Substitutions in a nanobody against a Thermincola cell wall hydrolase

A glutamate projecting from a helix marked this site on the Thermincola cell wall hydrolase/autolysin, beside a loop that mixed further acidic residues with methionine and leucine. All structures and binding outcomes described here were computed rather than measured.

Target sequence: MWVVGVIFLLSICRIGLNKYREYAWQEEMYHRGIKNKVIVIDPGHGGADPGAMVGSLKEADINLSLARELKKELEGTGAKAVLTREDKGPLVPEKKMSYVQWMENLRRRREFALEEKGHILISIHGNANNSKQASGGIVYYTQFNKNNMRLASNIQEQLNLYWGADNDMLEKGLSVIAWDKMPSVLVEAGFLTNPRDRKVLSSYAGRKKLARAIAVGIKQYCDGLPEQ

Starting nanobody: QVKLEESGGGSVQAGGSLRLSCAASGHTSSIFSMGWFRQVPGKEREGVARIYIEIDFPWYADSVRDRFTISQDNAKNTVYLQMNSLKLEDTAIYYCTLKYKISAGSSQLDRVWGQGTQVTVSS

Here is the predicted structure of the unmutated complex.
């Protein structure tokens, strides 16, 4: 009887702690300020999927390098930043990438963001176009989360300032960001097929400055959230 | 199909204020954003302020942040740029612009430009 009463009380306390943690996570997600936010950075592609290629240059490697610089910039703001992958490999090990396993890798990126109690998901990509004149950054968003447009607009404006461009953020149902659990965007940081953009994306100094522009956009989004 | 009607502007001494207005007419249900660029002769146009209509969310260039305010009146399909604490460097031609979705469900946007309004700030 005494042991049953203790187990019951511990179960009630556990339920209460879980409800408090869920509430605290939601409050932090939509509360003003970047400090203590958990920014999940998703370097696109990896492993058997190189992304776009120009010669030996792989989008997947650029995405990882840029994501690492973005992590550094965001940690300088007092945010916590975590990467969905820390190396060149895929999130799900595989020798060959079928369409089904490719979709499973995309789903795992979102699962990682939930496991890390993320407040914002930023997928990092490099763009490509048949036209070598296409240039600058483009942010993709969905309507699944009401804050996606504000997040996308803040980043897009900083990318335009950096590139000297006038690109628009675009609504597109990309699988990795097509959900409502947190504000989520996909950043096409620049065009690998454009010689000027490729030079920036291929250099440490270029990636560092580009990562800073993205980080400023994220910070401006956070600073625009409501007070408590 | 969408037309812009600009008003406001003129001359003012440094530290003064002006208010620009931009009214959209025609097929306005698909407007994505409205705002202003400005151009100093011999330089390229630069973004000043923008408002994303659906979410009522303003953006400002760093050079005008805290001095300029963009707002909308959805009933009139009109946006306003309140320009306070004007400086000599704010002298430019101010172009209203909007972007709209080409068709329902499209991610493609098209842009319309106003004719421009001169703003002159003197010492």
């Amino acid at each position: 009887m005494w042991v049953v009463g203790v187990i019951f009380l511990l179960s009630i306390c556990r339920i209460g702690l879980n409800k408090y943690r869920e509430y605290a996570w939601q409050e932090e997600m939509y509360h003003r300020g970047i400090k203590n936010k958990v920014i999940v950075i998703d370097p696109g592609h990896g492993g058997a999927d190189p992304g776009a290629m120009v010669g030996s240059l792989k989008e997947a490697d650029i995405n990882l390098s840029l994501a690492r610089e973005l992590k550094k910039e965001l940690e300088g703001t007092g945010a916590k930043a975590v990467l969905t992958r820390e190396d060149k490999g895929p999130l799900v090990p595989e020798k060959k990438m079928s369409y089904v396993q490719w979709m499973e890798n995309l789903r795992r990126r979102r699962e990682f963001a939930l496991e890390e109690k993320g407040h914002i998901l930023i997928s990092i990509h490099g763009n490509a176009n048949n036209s070598k004149q296409a240039s600058g950054g483009i942010v993709y968003y969905t309507q699944f989360n009401k804050n996606n447009m504000r997040l996308a607009s803040n980043i897009q404006e900083q990318l335009n300032l950096y590139w000297g461009a006038d690109n628009d953020m675009l609504e597109k149902g990309l699988s990795v960001i097509a959900w409502d659990k947190m504000p989520s965007v996909l950043v096409e940081a620049g065009f690998l097929t454009n010689p000027r953009d490729r030079k920036v994306l291929s250099s440490y100094a270029g990636r560092k400055k580009l990562a800073r522009a993205i980080a400023v956009g994220i910070k401006q989004y956070c600073d625009g959230l409501p007070e408590q | 199909q969408v037309k812009l009607e600009e008003s406001g502007g003129g001359s003012v001494q440094a530290g003064g204020s002006l208010r620009l207005s931009c009214a959209a007419s025609g097929h306005t249900s698909s407007i994505f954003s409205m705002g202003w660029f400005r151009q100093v002769p011999g330089k390229e146009r630069e973004g000043v302020a923008r408002i994303y209509i659906e979410i009522d969310f303003p953006w400002y260039a760093d050079s005008v942040r805290d001095r300029f305010t963009i707002s909308q009146d959805n009933a009139k399909n009109t946006v306003y740029l309140q320009m306070n604490s004007l400086k000599l460097e704010d002298t430019a031609i101010y172009y209203c612009t909007l972007k709209y979705k080409i068709s329902a469900g499209s991610s493609q946007l098209d842009r319309v430009w106003g004719q421009g309004t001169q703003v002159t700030v003197s010492s």

Numbering ran sequentially along each chain, so residues up to 123 below are the nanobody's and higher numbers are the target's. The helical glutamate, E157, initially met R50, Y52 and W59 of CDR2, while K99, K101 and R111 of CDR3 paired with the loop's D168, E171 and D166, respectively. Each design was built on and compared with the reference, the best design up to that point.

1. With S107N and L109F in CDR3, the design scored above the starting nanobody and became the reference. S107 had only grazed target L170 and E171, whereas asparagine lay against L170 and hydrogen-bonded to the E171 backbone. F109 kept the leucine's contact with D168 and also reached L170, and binder K99 gained a salt bridge to D166. Fuller coverage of the loop probably helped, though the substitutions were not tested separately.

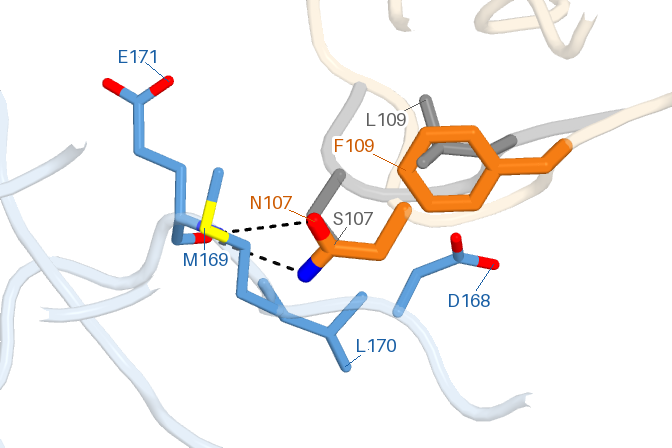
S107N and L109F beside target D168, M169, L170 and E171, with old side chains gray, new ones orange and target residues blue. Here and below, any dashes link polar atoms that lie close in one sampled model; the text follows the consensus of the predictions, so the two can differ.

2. Y52I and I55F in CDR2 ranked far lower and were dropped. Y52 had rested against target S153 and M169 and hydrogen-bonded to E157, while I55 touched M149. Isoleucine cannot supply that hydrogen bond, but the complex could not be modelled reliably, leaving the cause uncertain.

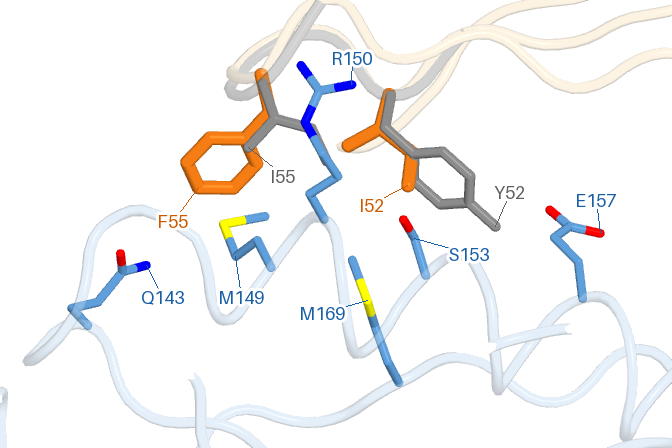
Y52I and I55F laid onto the earlier design's pose, near target M149, R150, S153, E157 and M169.

3. Computed binding went down sharply with Y52E and F57M, and the reference stood. The substitutions removed the tyrosine ring and the phenyl ring lying along target R150 and N154. No dependable binding geometry emerged, so repulsion between E52 and target E157 was only a plausible contributor.

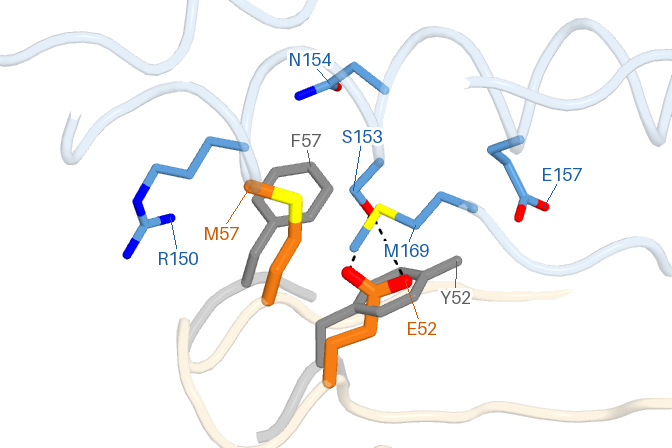
Y52E and F57M with target R150, S153, N154, E157 and M169.

4. S33R in CDR1 and Y100R in CDR3 were predicted to improve binding, and both were carried forward. Where serine had made no consistent contact, R33 formed salt bridges with target D166 and D168. Position 100 had no steady partner before or after. In CDR2, I55 gained a backbone hydrogen bond to R150, and F57 reached S153. Added positive charge beside the aspartates seemed the likeliest explanation, although S33R was never tried alone.

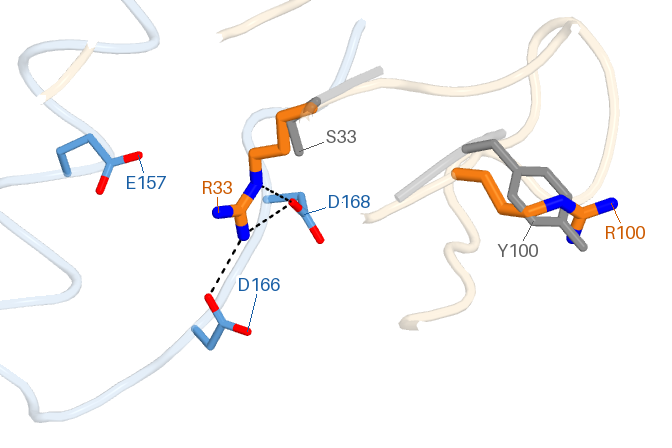
S33R and Y100R with target E157, D166 and D168.

5. F57K alone ranked higher, giving a new reference. Phenylalanine had spread across target R150, S153 and N154, while lysine lay against S153 and hydrogen-bonded to it. A polar, positive side chain may have suited this spot near E157 better, despite touching less of the helix.

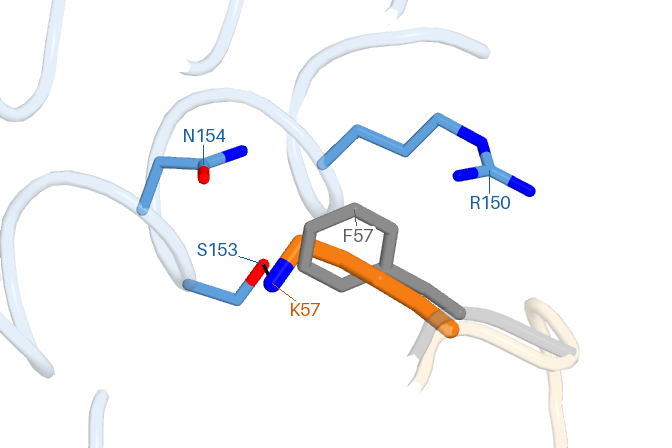
F57K beside target R150, S153 and N154.

6. The CDR2 pair Y52H and W59F was computed to be strongly unfavorable and was discarded. Histidine hydrogen-bonded to target S153 and E157 but lost the tyrosine's close fit against them and M169. F59 still touched E157, while binder K57 let go of S153. This suggested that hydrogen bonds could not replace packing at position 52, though the smaller ring at 59 may have contributed.

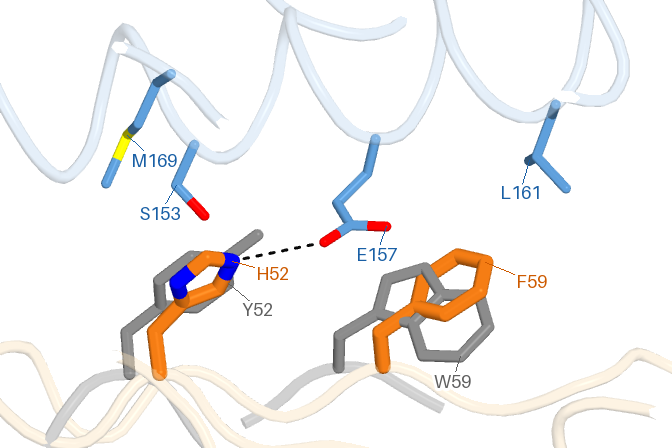
Y52H and W59F with target S153, E157, L161 and M169.

7. N107T with F109L scored below the reference, so neither was kept. Threonine touched target K172, giving up the asparagine's contact with L170 and its hydrogen bond to the E171 backbone. Leucine still reached D168 and L170, while binder Y52 lost its packing against E157. The contacts pointed more toward position 107, without excluding a cost from losing the ring.

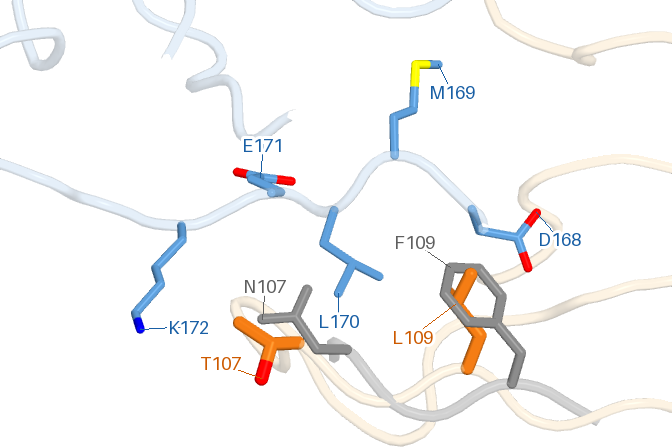
N107T and F109L along the target loop from D168 to K172.

8. K101H and F109Y in CDR3 were predicted to impair binding severely and were set aside. Histidine, shorter than lysine and mostly neutral, lost the salt bridge to target E171 and found no other partner. Y109 preserved the contacts with D168 and L170 and added a hydrogen bond to the M169 backbone, making the missing charge pair the likelier cause.

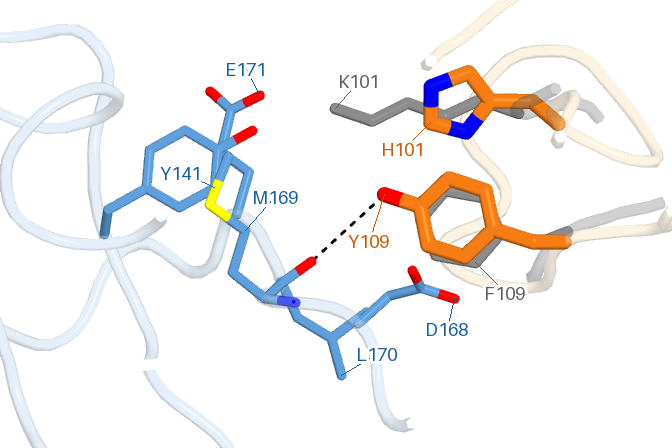
K101H and F109Y near target D168, M169, L170 and E171.

9. On its own, K99F ranked far below the reference, which stayed. This CDR3 lysine had formed a salt bridge with target D168. The variant could not be placed with confidence, but a bulky, uncharged ring was presumably a poor match for the aspartate.

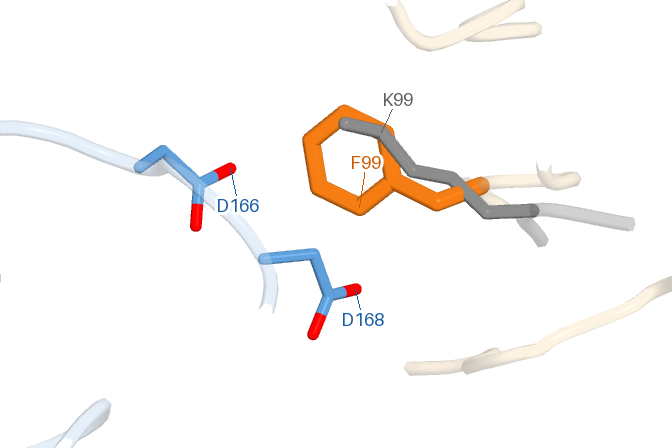
K99F beside target D166 and D168.

10. I55T sent computed binding steeply down, and isoleucine was retained. Threonine still touched target M149 and R150, but the backbone hydrogen bond to R150 disappeared, and binder K57 switched its hydrogen bond from S153 to N154. New bonds from R33 and R50 to target D166 did not compensate. Isoleucine's larger nonpolar surface may have seated CDR2 better on the helix.

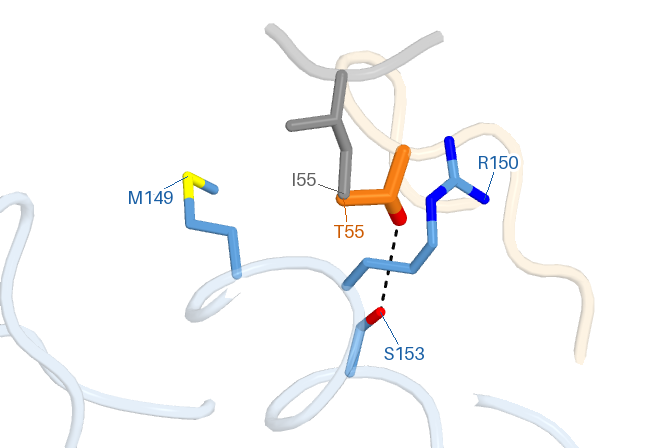
I55T with target M149, R150 and S153.

11. The design carrying R50K and F109Q scored far below the reference and went no further. K50 kept the salt bridge to target E157 and added one to D166. Glutamine, however, lost the ring's contacts with D168 and L170, and binder N107 also slipped off L170. Although I102 moved against that leucine, the lost packing probably outweighed the gains.

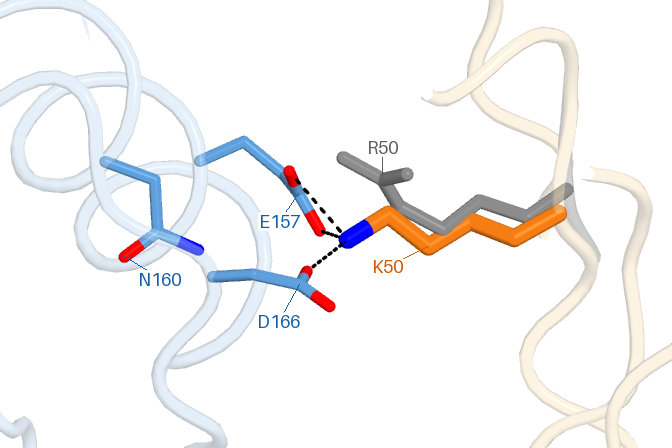
R50K near target E157, N160 and D166.

12. R33F together with R111I was computed to be unfavorable, so both arginines stayed. Their salt bridges to the target's aspartates vanished, leaving F33 just brushing D168 and I111 without a partner. Binder R50 switched from E157 to D166, and Y52 lost its hydrogen bond to E157. Removing charge at the loop thus appeared to disturb the helix contacts too.

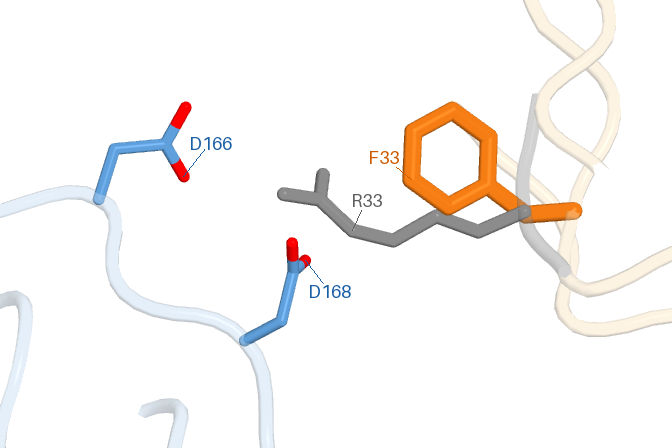
R33F beside target D166 and D168.

13. E54L and W59R in CDR2 ranked much lower and were not adopted. Leucine touched target M149 as glutamate had. R59 stayed against E157 and formed a salt bridge with it, and K57 also paired with that glutamate, but Y52 lost both its hydrogen bond and its packing there. The new charge pairs may have displaced a more valuable tyrosine interaction.

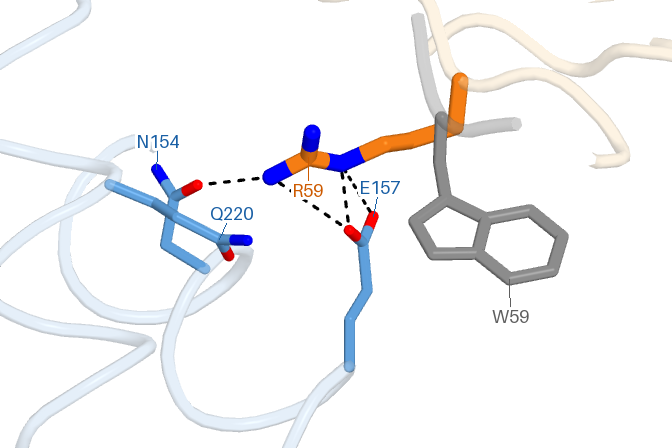
W59R with target N154, E157 and Q220.

14. Y52T by itself was predicted to impair binding greatly, leaving the reference unchanged. Tyrosine had spanned target S153, E157 and M169, whereas threonine only skimmed M149 and M169. Salt bridges rearranged as well: binder R50 left E157 for D166, K57 took up E157, and R33 and R111 lost D166. The tyrosine appeared to organize the interface beyond its own contacts.

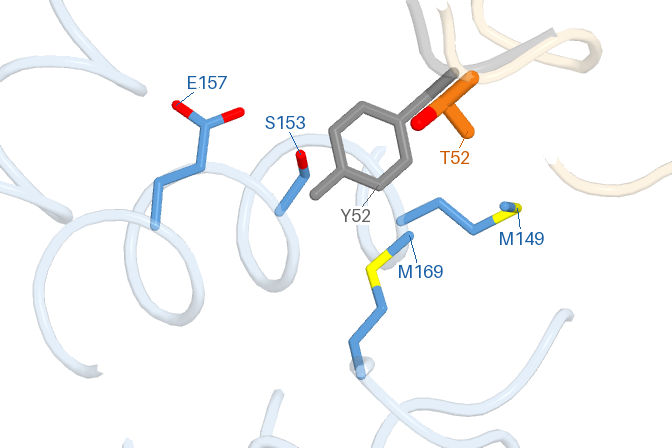
Y52T among target M149, S153, E157 and M169.

15. Computed binding went down with F32L in CDR1 and G105N in CDR3, and both were dropped. Leucine traded the ring's contact with target M169 for one with D168, a less natural partner for a hydrocarbon. Position 105 made no lasting contact in either form, so the contacts could not reveal any cost of replacing glycine.

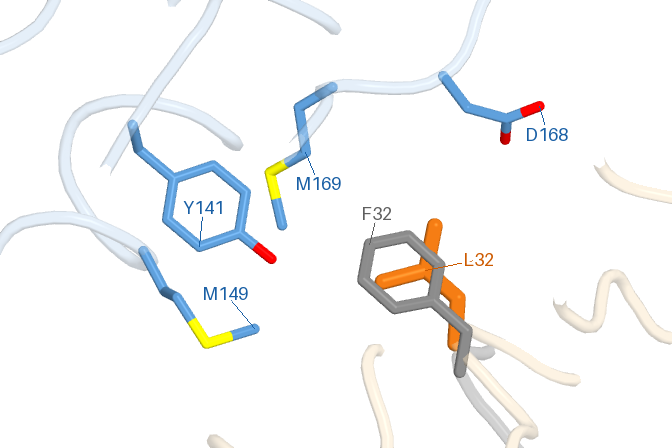
F32L with target Y141, M149, D168 and M169.

16. R50D and I55W scored far below the reference and were rejected. Aspartate put a negative charge where arginine had paired with target E157, and tryptophan added bulk where isoleucine had fitted against M149 and R150. Repulsion and crowding were both plausible, but there was no reliable model of the complex to distinguish them.

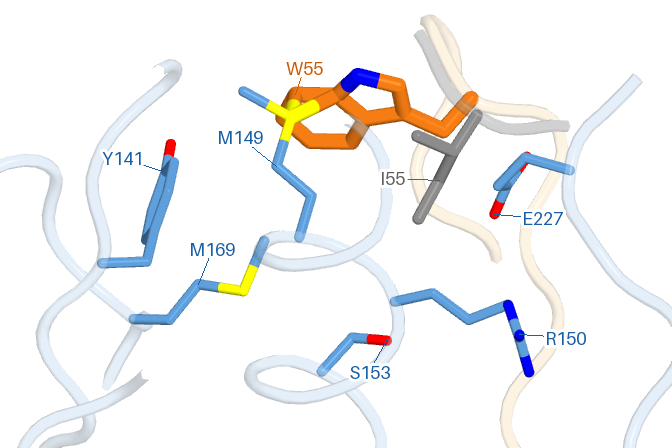
I55W near target M149, R150, S153 and M169.

The best design overall was design 5, which carried S33R, F57K, Y100R, S107N and L109F. It ranked far higher than the starting nanobody, and its interface was predicted with confidence.

Final nanobody: QVKLEESGGGSVQAGGSLRLSCAASGHTSSIFRMGWFRQVPGKEREGVARIYIEIDKPWYADSVRDRFTISQDNAKNTVYLQMNSLKLEDTAIYYCTLKRKISAGSNQFDRVWGQGTQVTVSS

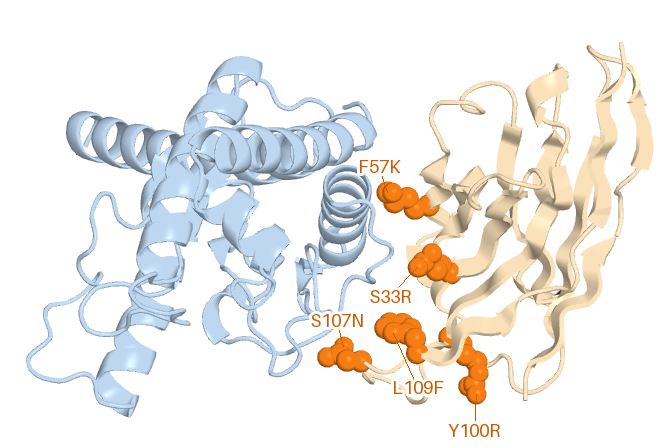
The whole final complex, with the target pale blue, the binder pale orange and side chains that differ from the start as orange spheres.

Along the target's acidic loop, the predictions favored long, positive binder side chains: R33, K99 and R111 facing D166 and D168, and K101 facing E171. They also favored covering the loop's nonpolar residues, with F32 on M169 and both F109 and N107 on L170, the asparagine bonding to the E171 backbone as well. Of these positions, only 99 was tested alone.

On the helix, single substitutions supported tyrosine at binder position 52 for packing and hydrogen bonding to E157, isoleucine at 55 against M149 and R150, and lysine at 57 beside S153. R50 and W59 completed the surroundings of E157, although they were changed only in paired substitutions. The predictions argued against replacing Y52, making position 55 small and polar, removing the positive charges facing the loop, or adding salt bridges at the expense of the aromatic contacts.